A proline lies amid the surface we are looking at, with hydrophobic neighbours around it and acidic residues nearby. It belongs to our target, a DUF3846 domain-containing protein from an unclassified Fibrobacter.

Here is the target: MKIKAFLIDVIGGNSRVVEIENKLEDYYRELHCELIDIQSRKVGKKVFDIICDDEGLMKEDNKISAIDNLGAPMFVGNLLVVNCKDGVETGLEDDEIEYVRERVQKLCTRNFPEGYEMLTQVEYC

And here is our starting nanobody: EVQLVESGGGLVQPGGSLTLSCAASGFSVSKAFMAWYRQAPGKKRELVAGILPNGDTYYMDSVKGRFTISRDNAKNSVYLQMNSLRAEDTAVYYCAAYLHLSKGEEYWGQGTLVTVSS

Structure prediction before any mutation:
């Protein structure tokens, strides 16, 4: 069964909705990794599950991909943002997709003056 | 045991320069997100600059072009070069290490005071 996830794509440069099956092979493909970490976080006022590369800090192509309201880093590398119901990752509804999209900002860095998209307003639950 | 020891703080005139140093032990700085934070009296601690293991650097807007973070893997140390200092840069500066960002494995030094004053 396919679900809608919001991909923060710091490697490819554009964040977007993707349709994936809720299983490891799909997570590995979108995140370019072989080991994932799943963390619940507030994005703004709403709670989501964020799926990331557990070894992402050591990967050459990865960039900071999420920051809190003070600019502090929360994640590195590509992210999949999904819903979570009763401890199971589920797809995003259309209003949740727009809520996440509104909190994605294109930011320029010294190494990437053209900028790339990061998830903002990420906080611990 | 992870330890971070800052040094290089002091009193400096506006427009002056300082270099802060952070000596790390218990882990390799080449394998962590290394960052400098600062905290002025009565304010929240804020990220100043950071450097990823791959060498990419990040800066807050107010210090961009004036401050430079760097890393020396052989000395297991990170540095913050601060130029064109202003009174609003006065703060305690902290070195931080994130061994695993998403899991909240963070370590902090004791801080070093920078005072920018005539």
């Amino acid at each position: 069964m396919k679900i809608k996830a919001f991909l923060i794509d710091v490697i490819g440069g554009n964040s977007r909705v993707v349709e994936i099956e809720n299983k490891l092979e799909d997570y590995y493909r979108e995140l370019h990794c072989e080991l994932i970490d799943i963390q619940s976080r507030k994005v703004g006022k709403k709670v989501f599950d964020i799926i990331c590369d557990d070894e992402g800090l050591m990967k050459e192509d990865n960039k900071i991909s999420a920051i809190d309201n003070l600019g502090a880093p929360m994640f590195v590398g590509n992210l999949l943002v999904v819903n979570c119901k009763d401890g199971v990752e589920t797809g995003l509804e259309d209003d949740e997709i727009e809520y996440v999209r509104e909190r994605v900002q294109k930011l320029c860095t010294r190494n990437f003056p053209e900028g790339y998209e990061m998830l903002t307003q990420v906080e611990y639950c | 045991e992870v330890q971070l020891v800052e040094s290089g703080g002091g009193l400096v005139q506006p427009g002056g320069s300082l270099t802060l140093s952070c000596a790390a032990s218990g882990f390799s700085v080449s394998k962590a997100f290394m960052a400098w934070y600062r905290q002025a009296p009565g304010k929240k601690r804020e990220l100043v600059a950071g450097i990823l293991p791959n060498g990419d650097t990040y800066y807050m807007d107010s210090v961009k072009g004036r401050f430079t973070i760097s890393r020396d893997n052989a000395k297991n140390s990170v540095y913050l070069q601060m130029n064109s200092l202003r009174a609003e840069d006065t703060a305690v500066y902290y070195c931080a290490a994130y061994l695993h960002l998403s899991k909240g494995e963070e370590y902090w030094g004791q801080g070093t005071l920078v005072t920018v004053s005539s």

That proline is the target's P73, and the binder meets it from two of its binding loops, CDR1 and CDR3. Every structure and binding effect here is inferred by computation, and none is measured. We compare each mutant with the working design, the best one so far. Residues are the binder's unless I assign them to the target.

## Mutant 1

We begin in CDR3 with H100→N, replacing a histidine that only grazes target D54. Under this variant, interaction is predicted to be strongly favoured, and it becomes the working design. The asparagine merely brushes target D54 and L57, so its own contacts don't explain the gain. Elsewhere, K44, L47 and Y58 pick up target L70, G71 and L107, respectively.

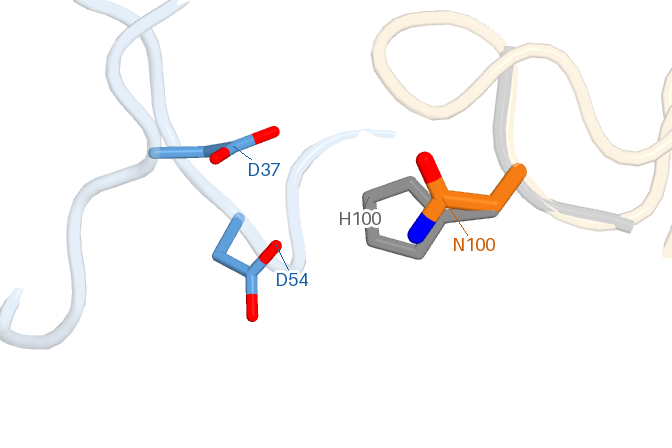
H100→N beside target D37 and D54, with the old side chain gray, the new one orange and target residues blue. Throughout, dashed lines are the polar contacts of just the one model drawn; the text goes by what most predictions agree on, which may be fewer bonds.

## Mutant 2

Next come F33→S in CDR1, with N100→D and L101→F. F33 rests against target I64 and P73, N100 skims target D54 and L57, and L101 covers target P73, F75 and V76. The interface is likely far worse than the working design's. The complex cannot be modelled reliably, and we cannot single out one replacement.

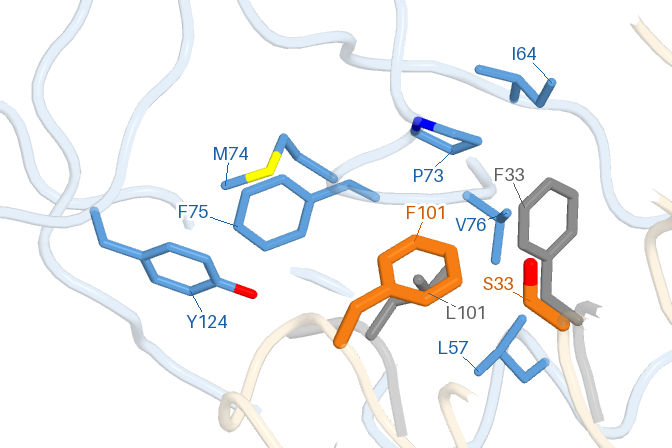
L101→F and F33→S, with target I64, P73, F75 and V76.

## Mutant 3

Here we combine P53→A in CDR2 with L101→M and S102→T. P53 lies against target L57 and M58, L101 occupies its hydrophobic patch, and S102 hydrogen-bonds to target D37 and R41. This variant is predicted to bind far less tightly. The alanine has no stable partner, the threonine loses target D37, and the methionine trades target F75 for M74 and Y124. Any of these could contribute.

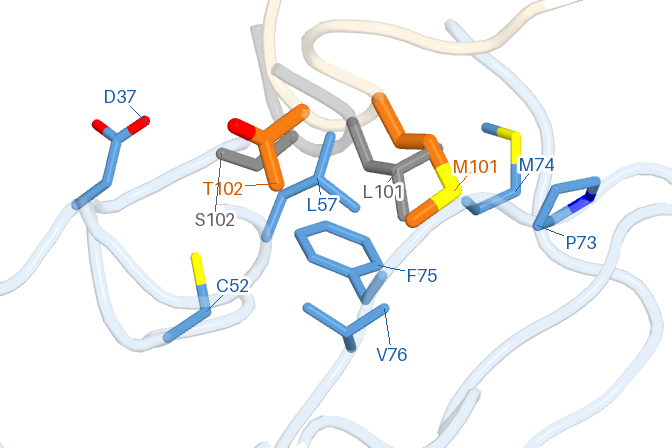
L101→M and S102→T, with target D37, P73, M74 and F75.

## Mutant 4

Take Y98→F, K103→R and E105→L, all in CDR3. Y98 touches target P73, K103 forms salt bridges with target D37 and D54, and E105 has no lasting contact. When it comes to this trio, predicted binding stays about where it was, so we keep the working design. Arginine preserves both bridges, presumably because it preserves the charge. F98 only skims target L57, and L105 remains unengaged.

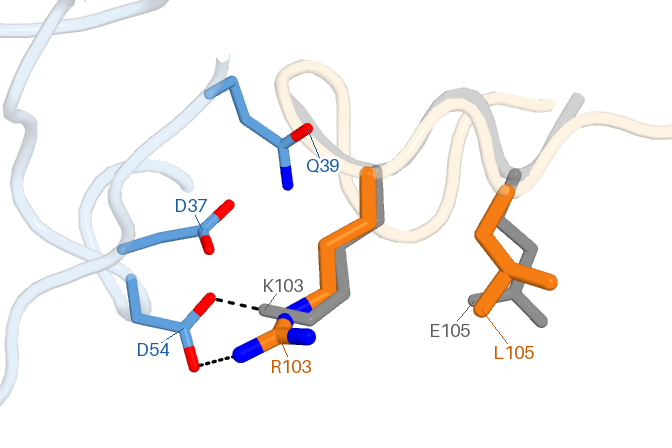
K103→R and E105→L, with target D37, Q39 and D54.

## Mutant 5

Now L52→Q in CDR2 joins L101→M and K103→R. L52 leans on target K63 and I64, L101 on the patch around target P73, and K103 pairs with both target aspartates. Interaction is expected to be strongly disfavoured. The glutamine keeps only target I64, while K31 and P53 let go of target M58. The salt bridges survive, so lost nonpolar contact is a plausible cause.

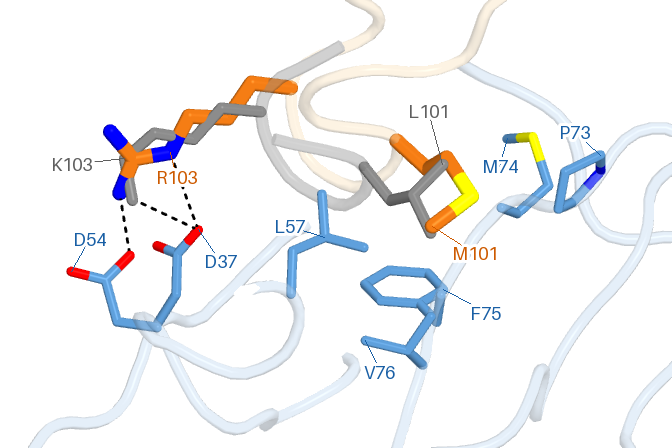
L101→M and K103→R, with target D37, D54, P73 and V76.

## Mutant 6

N54→K changes a CDR2 asparagine that hydrogen-bonds to the target backbone at E60 and N62. The modelled interface comes out far worse. Lysine keeps those bonds, so they don't explain it. Y37, L47 and L52 each lose a contact while others form, suggesting that the longer side chain disturbs the wider fit.

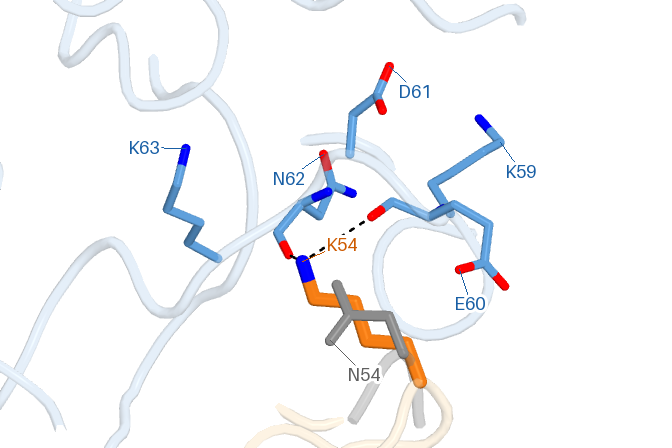
N54→K beside target K59 through K63.

## Mutant 7

Consider L101→F alone, where leucine touches target P73, F75 and V76. The variant is predicted to bind less tightly. The ring keeps those partners and adds target L57, I64 and M74, but Y98 loses target P73. Reaching more residues need not mean fitting better, and the ring may crowd its neighbour.

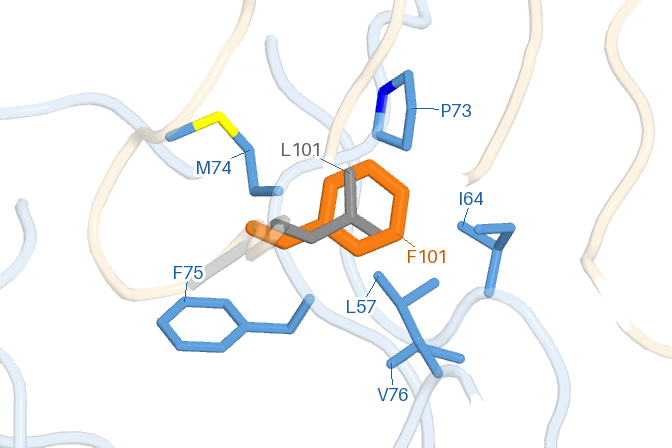
L101→F among target L57, I64 and P73 through V76.

## Mutant 8

N54→R again replaces the asparagine bonded to target E60 and N62. With this one, computed binding gets much worse. No dependable arrangement emerges, so I can only suggest that a long, charged side chain suits this target loop poorly, despite its acidic residues.

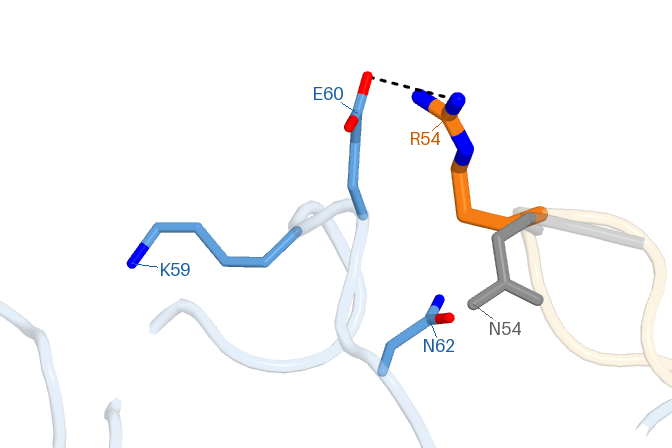
N54→R with target K59, E60 and N62.

## Mutant 9

L99→W enlarges a CDR3 leucine that scarcely reaches target L57. Under this replacement, interaction is predicted to be heavily disfavoured. Tryptophan engages no further, and F33, Y37 and K44 lose target I64, A72 and L70. Perhaps the bulk reshapes the binder's own surface.

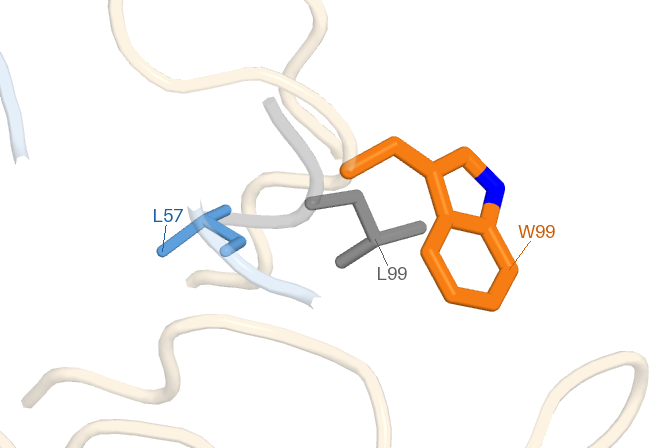
L99→W beside target L57.

## Mutant 10

L101→I swaps the leucine over target P73, F75 and V76 for its isomer. The interface is likely better, and we carry I101 forward. It keeps those partners and adds target L57 and M74, while L47 gains a backbone hydrogen bond to target L70. Since phenylalanine also reaches further yet fares worse, shape seems to matter more than reach.

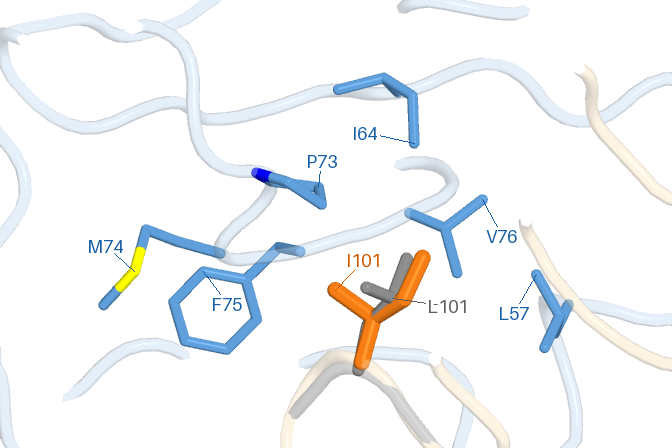
L101→I among target L57, I64 and P73 through V76.

## Mutant 11

Y98→L replaces the ring resting on target P73. This mutant is expected to bind less tightly. Leucine still meets the proline, but I101 loses target V76, so a ring at 98 may help position the rest of CDR3.

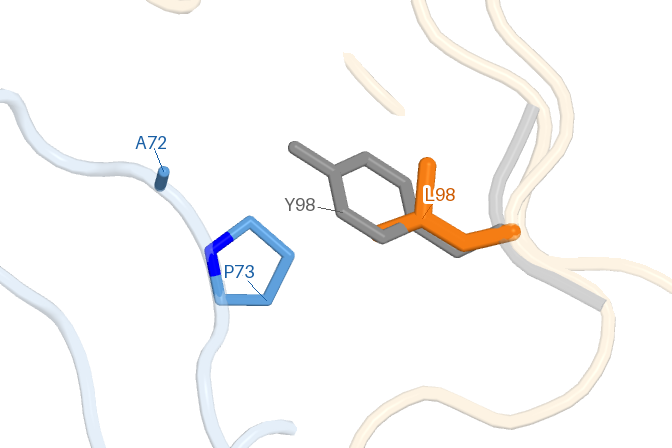
Y98→L with target A72 and P73.

## Mutant 12

In CDR1, A32→N replaces an alanine in glancing contact with target L57. Here, predicted binding gets far worse. The asparagine finds no stable partner, K31 loses target M58, and P53 loses target L57 and M58. A small residue probably lets those neighbours settle against the target helix.

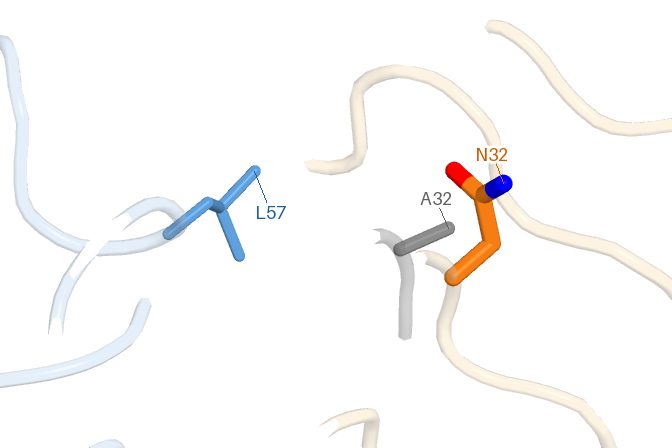
A32→N beside target L57.

## Mutant 13

Now we have F33→Y, N100→H and K103→R. F33 contacts target I64 and P73, N100 grazes target D54, and K103 bridges target D37 and D54. Interaction is predicted to be favoured, and all three enter the working design.

Y33 keeps both partners, H100 hydrogen-bonds to the side chain and backbone of target D54, and R103 bridges that aspartate alone. We cannot divide the credit. But notice that histidine made no such bonds at the start, which suggests its value depends on its neighbours.

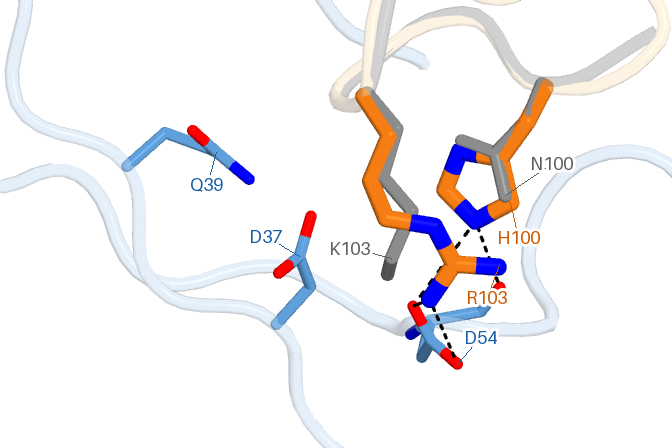
K103→R and N100→H, with target D37, Q39 and D54.

## Mutant 14

K31→W in CDR1 comes with D56→N and Y58→H in CDR2. K31 touches target M58, and D56 target N111. Y58 lies against target I64, L107 and T109, hydrogen-bonding to target Y116 and the I64 backbone. The interface is likely far worse. W31 and N56 keep their partners, whereas H58 loses both bonds and touches only target I64. That makes it my suspect, though it isn't tested alone.

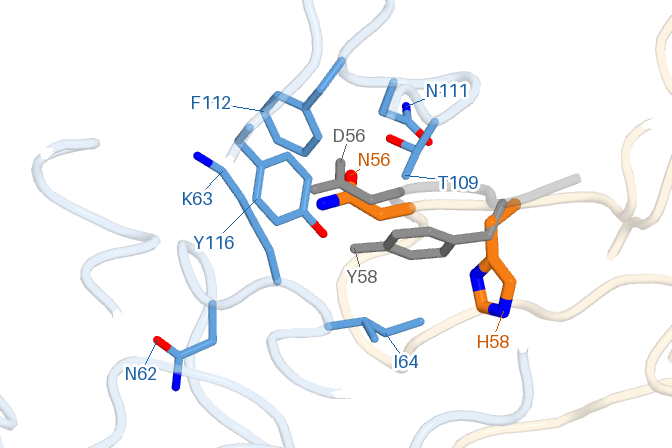
Y58→H and D56→N, with target I64, T109, N111 and Y116.

## Mutant 15

L99→F revisits the leucine at the edge of target L57. The variant is computed to bind far less tightly. Phenylalanine hardly reaches that residue either, and the binder shifts, with Y33, Y37 and K44 losing contacts. As with tryptophan, added bulk appears to act indirectly.

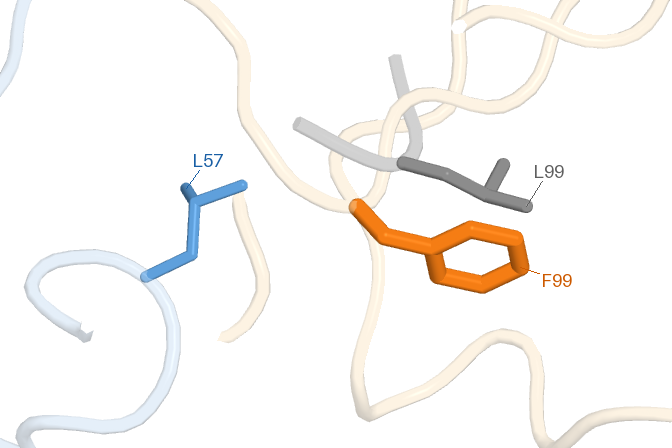
L99→F beside target L57.

## Mutant 16

N54→Y puts a ring where asparagine bonds to target E60 and N62. When it comes to tyrosine, predicted binding falls sharply. It lies against target K59 and E60 with neither backbone bond. Taken with lysine and arginine, this suggests that large side chains fit badly here.

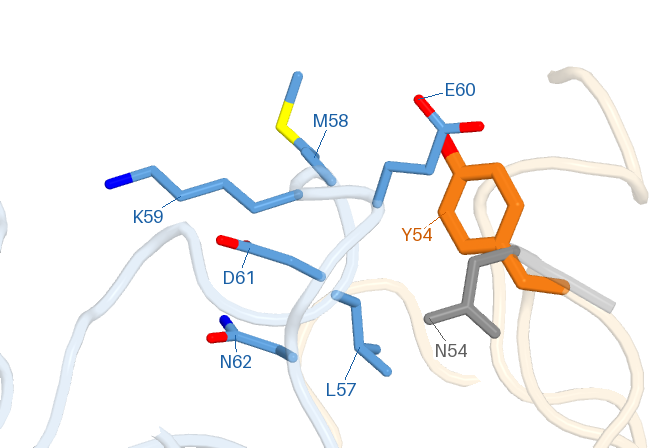
N54→Y beside target L57 through N62.

## Mutant 17

N54→S, Y58→W and Y98→M alter that same asparagine, the tyrosine bonded to target I64 and Y116, and the tyrosine on target P73. Interaction is expected to be strongly disfavoured. S54 just brushes target E60, and M98 target L57. W58 touches target I64, I67, P73 and M118 but makes no hydrogen bonds. The missing bonds at 54 and 58 may both matter.

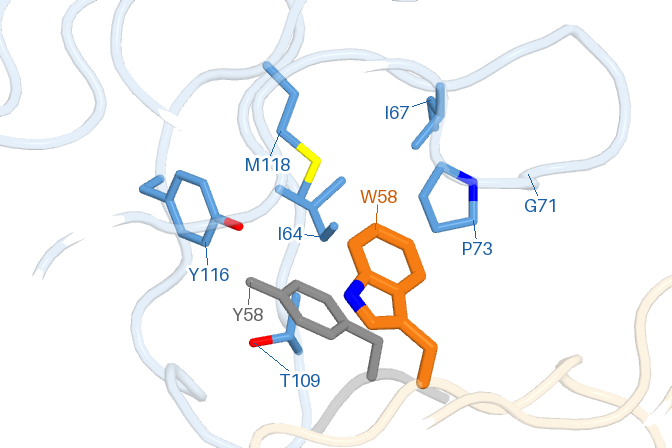
Y58→W with target I64, I67, P73, Y116 and M118.

## Mutant 18

S28→T in CDR1 accompanies I101→L and R103→K. S28 has no regular partner, I101 spans target L57 and P73 through V76, and R103 bridges target D54. The modelled interface is far worse. T28 stays unengaged, L101 misses target V76, and K103 keeps the bridge while touching target D37. The binder shifts, costing K31, Y33 and Y37 contacts, so even conservative replacements can apparently unsettle the fit when combined.

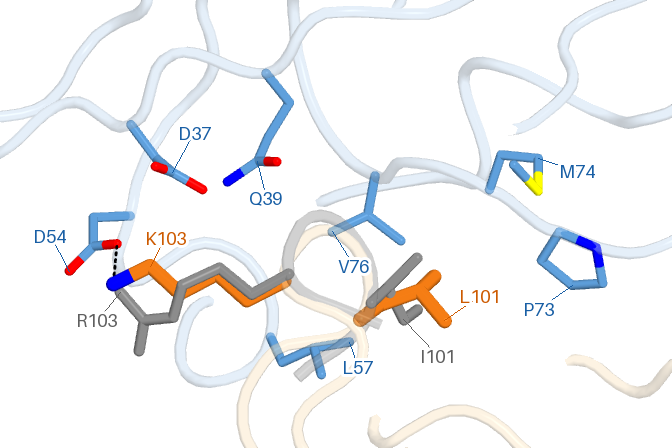
I101→L and R103→K, with target D37, D54, P73 and V76.

## What the predictions favour

Our best design is mutant 13: EVQLVESGGGLVQPGGSLTLSCAASGFSVSKAYMAWYRQAPGKKRELVAGILPNGDTYYMDSVKGRFTISRDNAKNSVYLQMNSLRAEDTAVYYCAAYLHISRGEEYWGQGTLVTVSS

It differs from the start by F33→Y, L101→I and K103→R, with position 100 back at histidine. It is predicted to bind far better than the start, through a confidently modelled interface.

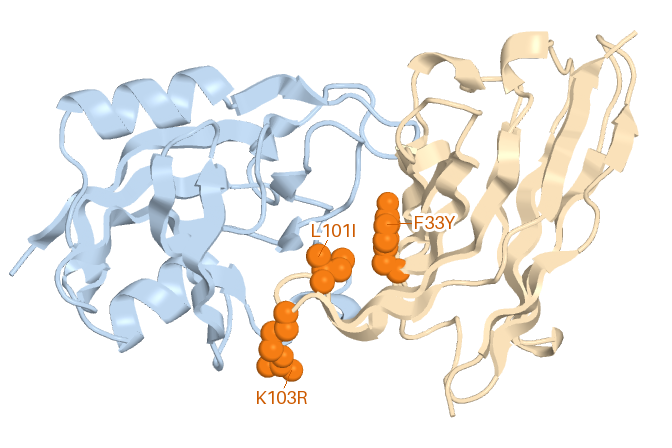
The whole final complex, with the target pale blue, the binder pale orange and side chains that differ from the start as orange spheres.

So what does this target want? Around its P73, the predictions favour closely fitted hydrophobic cover: isoleucine at binder position 101, supported by rings at 33 and 98. Toward target D37 and D54, they favour polar partners, here S102, H100 and a positive charge at 103.

In CDR2, they favour a compact asparagine at 54 for the target's loop backbone, and probably tyrosine at 58, which offers both a ring and hydrogen bonds. L52 and P53 add nonpolar contact, while framework residues Y37, K44 and L47 hold target L70 through A72.

They argue against large side chains at 54, aromatics at 99 or 101, leucine at 98 and asparagine at 32. Keep A32 and L99 in particular: they hardly touch the target, yet every replacement tried there comes at a large predicted cost.